Fitting a minibinder to a Pseudoalteromonas Sel1 repeat protein

This site mixes greasy and charged side chains across several helices and loops. A binder has to cover leucines and aromatic rings without stranding the lysines and acids beside them. The target is a Sel1 repeat family protein from Pseudoalteromonas, possibly a single domain of it, and the binder has three helices and 70 residues.

Target sequence: MEKSQLDNSTSHDLEQQLLNVLEFVTAPINSEARLPETTDTAQAYKKGLYYLKEQSYPLAAKWIRLAAMSGDHKAQFYLGLLFVKGQGVPQSAFHGMAWLVLANSQGVSAAQEMIEQIKPHLSTKRIKDAQCYAATLYEQIHQLQFLSPE

Starting binder: SEEEERMERLAEALERISPEMAEKVSINRRIYEEAKRGGDPALTPAMMRALLRYLIEEAREILREARRRR

Predicted structure:
């Protein structure tokens, strides 16, 4: 048994990813694939992070949710995590799955690890329903992109 | 644990990149520490890894932005 096989999604993989970042990759920056955020969305996200730092979870969830519904991919990732543990929102693996799936689909690949670990806690039907809900949220958020300032 | 110690070394390396990165690491440590106290303990290692992968991507963006400004 290769000792690194249990570590494919562990700290060894993360160390290699950090080394790649520190080598200052010359490849094109992929952040342009993400939905651009407005100043209002960025401010809501920053307020959410402030309240997370202050351990004011209900306020944090309020601002994080506002940013997530406005299309901020990082906020969608954090909102998913807040639902998984019930921090500032009712605990729900289902809602956590939906927001993490949405964040992952929009380039927050860090969500993928948590998605795979939540799956055993949900039935196959609940997983499909959460994926459908993520698609509904996507349509809801992106229906407004013709009307939204960028 | 040994995995936690390795992940802490990674977090320390990340926070040395910039003051902005240090703040993000601090926020994610608070999320992780609260998560350790509650919920299903089987999900705690996965959350630790997800938060660290997120921090690595944040570090990539910060370094990429610094390249654009030089």
């Amino acid at each position: 048994m290769e000792k690194s096989q249990l570590d494919n999604s562990t700290s060894h993989d993360l160390e290699q990813q950090l080394l790649n970042v520190l080598e200052f990759v010359t490849a094109p920056i992929n952040s342009e694939a993400r939905l651009p955020e407005t100043t209002d969305t960025a401010q809501a996200y920053k307020k959410g992070l402030y309240y997370l730092k202050e351990q004011s979870y209900p306020l944090a969830a309020k601002w994080i949710r506002l940013a997530a519904m406005s299309g901020d991919h990082k906020a969608q990732f954090y909102l998913g995590l807040l639902f998984v543990k019930g921090q500032g929102v009712p605990q729900s693996a289902f809602h956590g799955m939906a927001w993490l799936v949405l964040a992952n689909s929009q380039g927050v690949s860090a969500a993928q690890e948590m998605i795979e670990q939540i799956k055993p806690h949900l039935s196959t039907k609940r997983i499909k329903d959460a994926q459908c809900y993520a698609a509904t949220l996507y349509e809801q958020i992106h229906q407004l992109q013709f009307l939204s300032p960028e | 644990s040994e995995e936690e110690e390795r992940m802490e070394r990674l977090a320390e390396a990340l926070e040395r990149i910039s003051p902005e990165m240090a703040e993000k690491v601090s926020i994610n440590r608070r999320i992780y520490e609260e998560a350790k106290r509650g919920g299903d303990p089987a999900l705690t290692p996965a959350m630790m890894r997800a938060l660290l992968r997120y921090l690595i991507e944040e570090a990539r963006e910060i370094l990429r932005e610094a390249r654009r400004r030089r």

All structures and binding changes here are computed, and none is measured. Each trial makes swaps in the parent sequence, the best binder so far, and is compared with it.

1. Does Glu57Thr + Arg60Ile improve or worsen binding? It worsens predicted binding. In the parent's third helix, Glu57 has no lasting partner, while Arg60 lies against the target's Val21. Isoleucine might seem to suit a valine, but the variant cannot be placed reliably, so the cause is unclear.

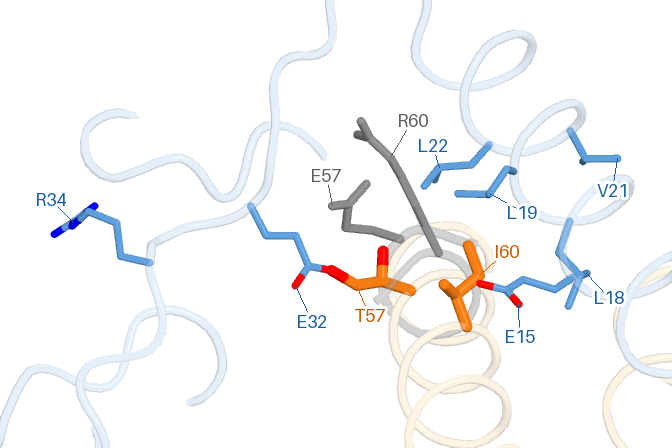
Arg60Ile and Glu57Thr near the target's Leu18, Val21 and Arg34, with old side chains gray, new ones orange and target residues blue. In every panel, a dashed line is a polar contact in that particular model; only those that persist from model to model count as bonds in the text.

2. Is Ile27Asp + Tyr54Lys at least as good as the parent sequence? No, it is predicted to fall short, and its placement is uncertain. Ile27, in the second helix, touches the target's Leu49 and Leu52. Tyr54, in the third, nestles among the target's Lys74, Phe77 and Tyr78. Both swaps put charge against largely nonpolar surfaces, which is probably costly.

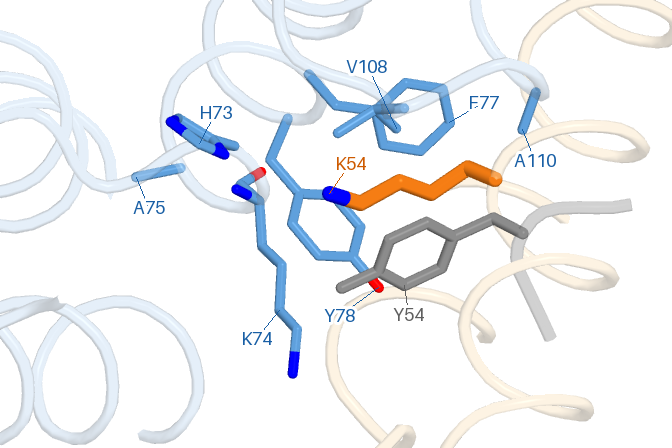
Tyr54Lys overlaid on the parent's pose, near the target's Lys74, Phe77 and Tyr78.

3. True or false: Gly38Gln + Arg49Tyr changes binding very little. False; predicted binding deteriorates, with no dependable model of the complex. Gly38's backbone hydrogen-bonds to the target's Lys85, and Arg49 forms a salt bridge with the target's Glu113. Tyrosine cannot supply that charge, though either swap could be responsible.

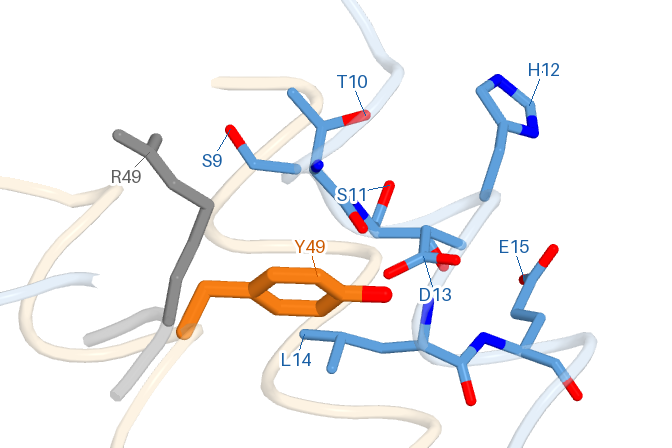
Arg49Tyr overlaid on the parent's pose, near the target's Thr10, Asp13 and Leu14.

4. Does Arg6Ser + Tyr54Trp hurt binding? Yes, it is expected to hurt, and the binding geometry is unresolved. Arg6, in the first helix, only grazes the target's Ser11 and His12. Tryptophan keeps position 54 aromatic, but its double ring may be too bulky for the pocket.

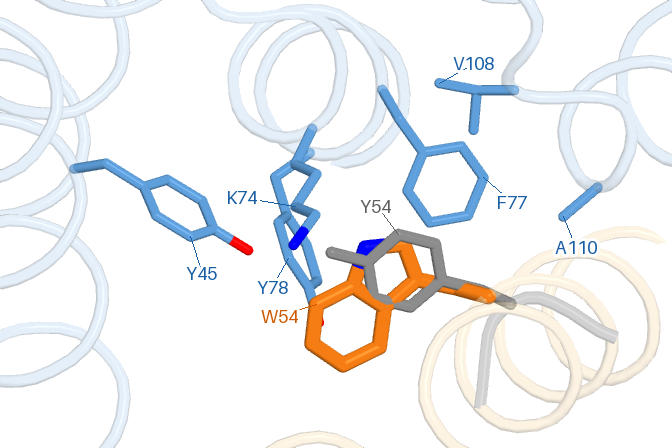
Tyr54Trp overlaid on the parent's pose, near the target's Tyr45, Phe77 and Tyr78.

5. Is Arg30Ala + Tyr54Phe predicted to bind more strongly? Yes, much more strongly, and it becomes the parent sequence. Ala30 trades arginine's hydrogen bond to the backbone of the target's Lys53 for contact with the target's Gln55. Phe54 gives up a hydrogen bond to the target's Tyr45, keeps the ring's other neighbors and adds Val108. The binder's Ile56 also reaches the target's Leu18. The pocket may prefer a plain, nonpolar ring, but the swaps share the credit.

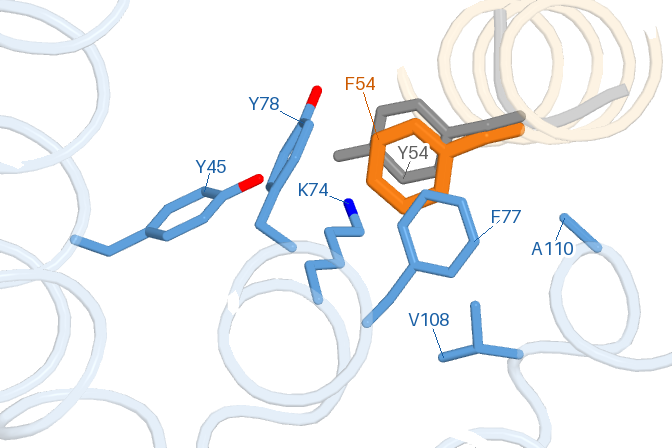
Tyr54Phe among the target's Tyr45, Phe77, Tyr78 and Val108.

6. Does Ile17Tyr + Arg53Ile improve binding, or is it a liability? It is a predicted liability. Tyr17 loses isoleucine's contact with the target's Leu22 and its backbone hydrogen bond to Ile29. Ile53 touches the target's Ala110 and Glu113 but cannot keep the salt bridge to Asp13. The binder's Leu10 and Leu14 lose contacts too, suggesting a looser first helix.

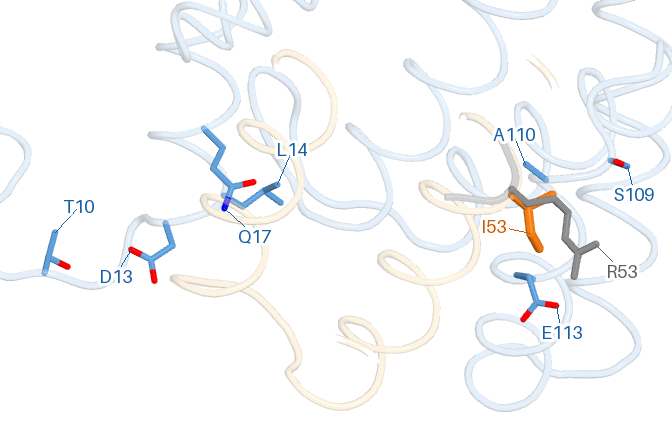
Arg53Ile near the target's Asp13, Ala110 and Glu113.

7. Can you tell whether Ala30Ser + Arg69Leu helps or harms binding to the target? It harms predicted binding severely, and the variant has no trustworthy placement. In the parent, Ala30 meets the target's Gln55, and Arg69, near the binder's end, meets the target's Ala33. These modest contacts do not explain so large a drop.

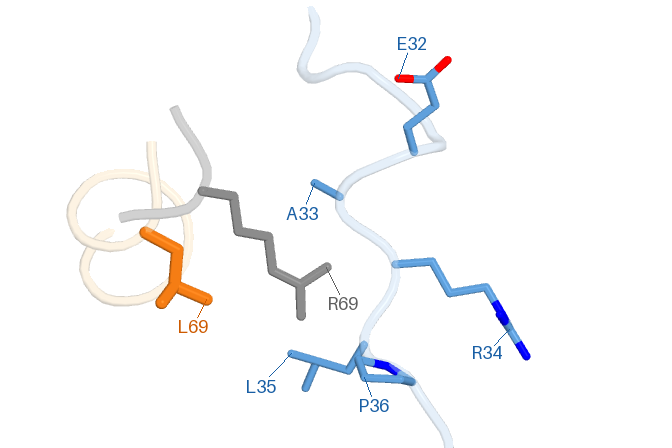
Arg69Leu overlaid on the parent's pose, near the target's Ala33 and Arg34.

8. Does Ala35Gln + Arg53Tyr clear the bar set by the parent sequence? No, it is predicted to fall far short, and how it would sit is unknown. Ala35 rests against the target's Lys85 and hydrogen-bonds to it through the backbone, so glutamine may crowd that approach. Tyr53 also removes the charge facing the target's Asp13.

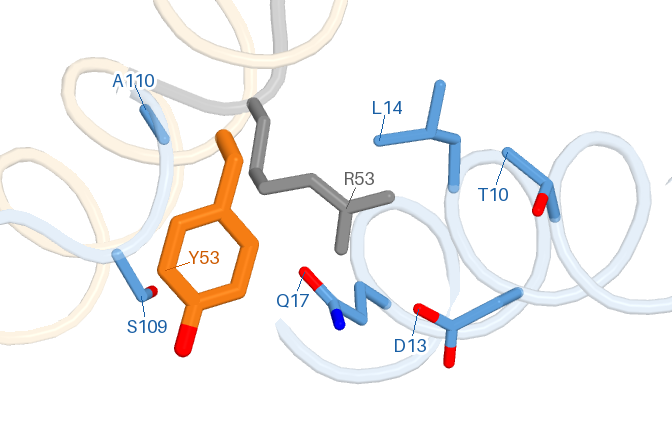
Arg53Tyr overlaid on the parent's pose, near the target's Asp13, Leu14 and Ala110.

9. True or false: Leu14Ala + Ala35Arg leaves binding much as it is. False; predicted binding deteriorates sharply, and no reliable complex emerges. Shortening the binder's Leu14 probably sacrifices its contact with the target's Leu18. Arg35 brings bulk and like charge to the target's Lys85, again hinting that this spot wants something small.

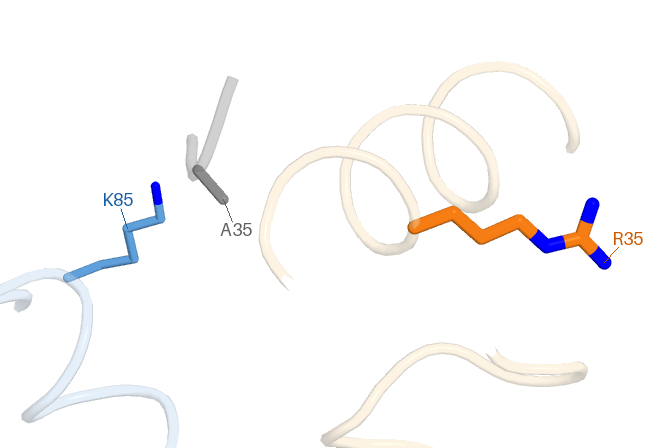
Ala35Arg overlaid on the parent's pose, beside the target's Lys85.

10. Does Arg49Lys + Arg69Lys harm binding? No, predicted binding is essentially unchanged, and the parent sequence stays. Lys49 still touches the target's Glu113, though without the salt bridge, and Lys69 lets go of the target's Ala33. The binder's Arg53 also loses its bridge to the target's Asp13. Neither bridge appears indispensable when the positive charges remain.

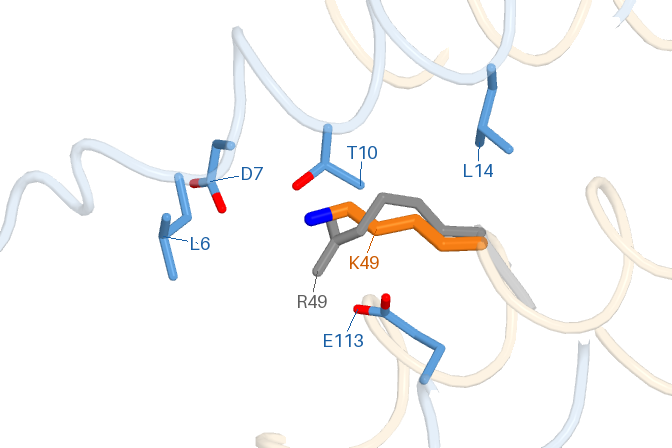
Arg49Lys near the target's Asp7, Leu14 and Glu113.

11. Should Leu51Val + Leu63Met bind more strongly? No, it is predicted to bind far more weakly. The shorter Val51 no longer reaches the target's Leu81. Met63 keeps the target's Val25 and Ile29 but loses Val21 and Phe24. Both swaps stay hydrophobic, so reach and shape seem to matter along this helix.

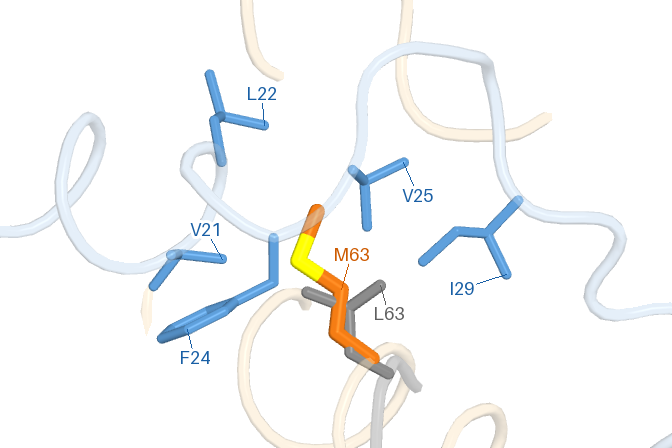
Leu63Met near the target's Val21, Phe24, Val25 and Ile29.

12. Is Ile17Met + Glu65Gln an improvement or a liability? Neither; it is predicted to be neutral and is not kept. Met17 loses its hold on the target's Leu22 and Ile29, and Gln65 gives up only a glancing touch on the target's Leu35. Position 17's direct contacts therefore look dispensable.

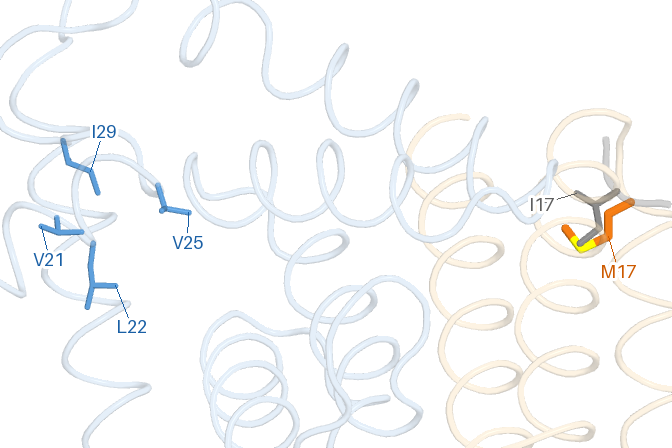
Ile17Met near the target's Leu22, Val25 and Ile29.

13. Does Ile17Ala + Ser18Asp strengthen or weaken binding? It greatly weakens predicted binding and leaves the pose in doubt. Both positions lie near the target's Ile29, where the binder's first helix ends. Since methionine is tolerated at 17, lost contacts alone are a poor explanation. Reduced bulk or the new charge may unsettle this turn.

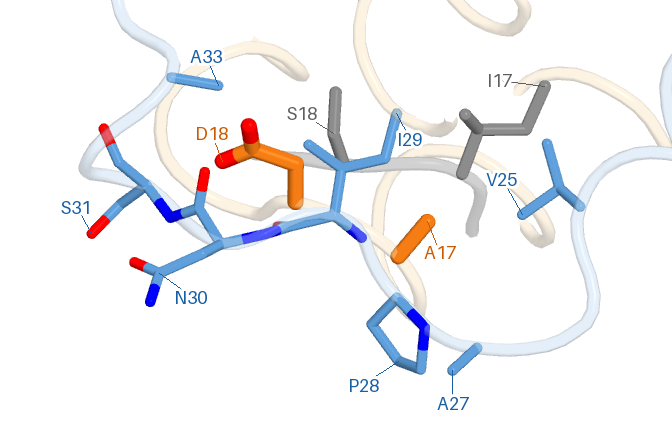
Ile17Ala and Ser18Asp overlaid on the parent's pose, near the target's Val25 and Ile29.

14. Does Glu34Asn + Pro45Gln at least match the parent sequence? Yes, it is predicted to surpass it, and becomes the new parent. Asn34 keeps glutamate's neighbors, the target's Tyr57 and Gln87, with a shorter, neutral side chain. Position 45 has no lasting partner either way, but removing proline may relax the start of the third helix. Nearby, the binder's Leu43 exchanges the target's His121 for Val84 and Met114, while Gly38 loses its bond to the target's Lys85.

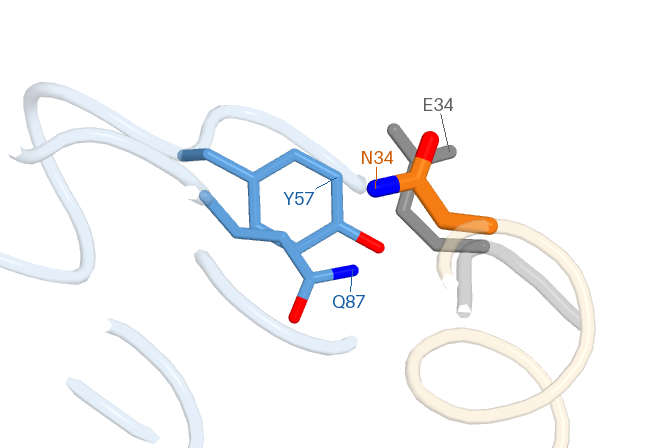
Glu34Asn beside the target's Tyr57 and Gln87.

15. True or false: Ser26Glu + Asn28Ala makes little difference. False; predicted binding improves, and both swaps carry forward. Glu26 settles against the target's Lys53, which serine only brushes, plausibly helped by their opposite charges. Ala28 surrenders a hydrogen bond to the target's Tyr78, although alanine's preference for helices may compensate. The binder's Gly39 gains a backbone hydrogen bond to the target's Lys85.

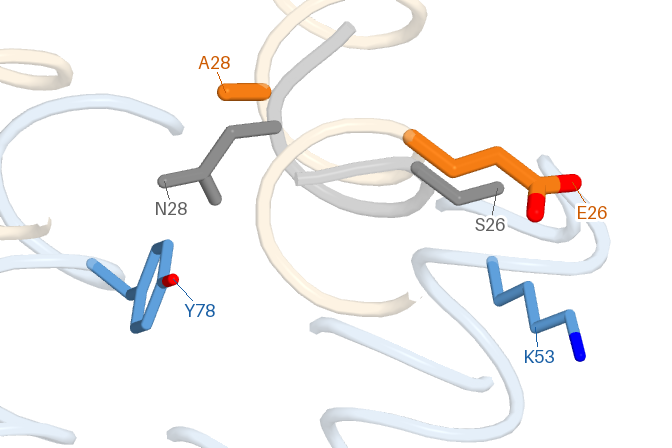
Ser26Glu and Asn28Ala with the target's Lys53 and Tyr78.

16. Does Lys24Arg + Ala59Lys hurt binding? Yes, predicted binding suffers badly. Arg24 firms up a faint contact with the target's Leu49. Ala59 only skims the target's Val21, whereas Lys59 reaches the target's Phe24, Val25 and Ile29 and hydrogen-bonds to the backbone there. However, the binder shifts and its first helix loses contacts with the target's Ser11 and Leu14. The long lysine may be wedging the partners out of register.

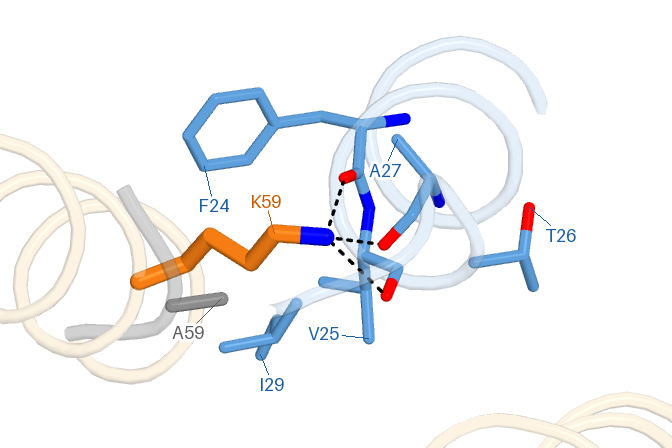
Ala59Lys near the target's Phe24, Val25 and Ile29, with the old binder overlaid on the new pose.

17. Is Asn34Gln + Leu43Phe expected to bind more tightly? No, it appears far weaker in the model. Gln34 loses the hydrogen bond that asparagine makes to the target's Gln87 in the parent. Phe43 reaches the target's Ile118 and His121 but leaves Met114, and the binder's Gly39 loses its bond to the target's Lys85. Either enlargement could spoil a close fit.

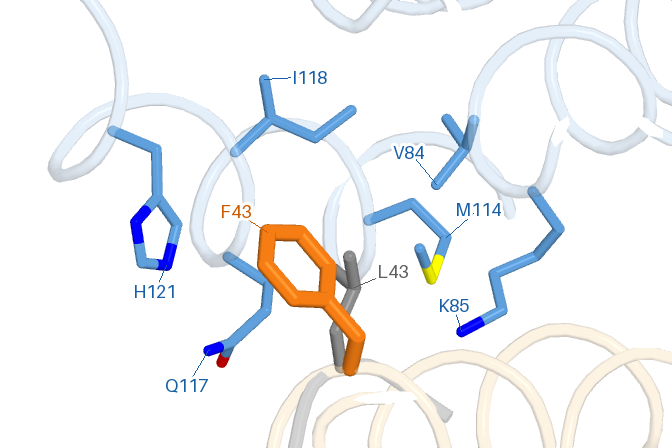
Leu43Phe near the target's Val84, Met114, Ile118 and His121.

The best design comes from trial 15 and carries Ser26Glu + Asn28Ala + Arg30Ala + Glu34Asn + Pro45Gln + Tyr54Phe. It has a confidently modelled interface and is predicted to bind far better than the start.

Final binder: SEEEERMERLAEALERISPEMAEKVEIARAIYENAKRGGDPALTQAMMRALLRFLIEEAREILREARRRR

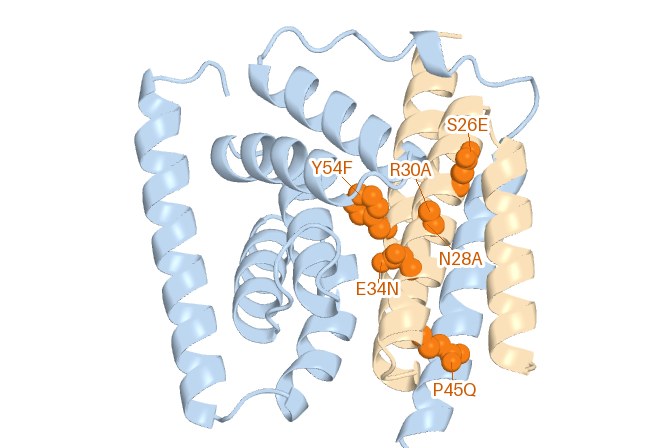
The whole final complex, with the target pale blue, the binder pale orange and side chains that differ from the start as orange spheres.

The predictions favor a well-fitted nonpolar center, though paired swaps leave each position's share uncertain. The binder's Phe54 sits among the target's Phe77, Tyr78 and Val108, and its Leu43, Met47 and Leu51 cover the target's Leu81, Val84 and Met114. Aliphatic side chains at binder positions 10, 14, 27, 56 and 63 cover the target's other greasy patches.

Around this center, the predictions favor acids at binder positions 23 and 26 facing the target's Lys53, positive charges at 49 and 53 near its Glu113 and Asp13, and asparagine at 34 beside its Gln87. Alanine appears to suit binder positions 28, 30, 35 and 59. The predictions argue against charge at 27 or 54, shortening 14 or 51, and extra bulk at 35, 43, 54 or 59, even where it adds contacts.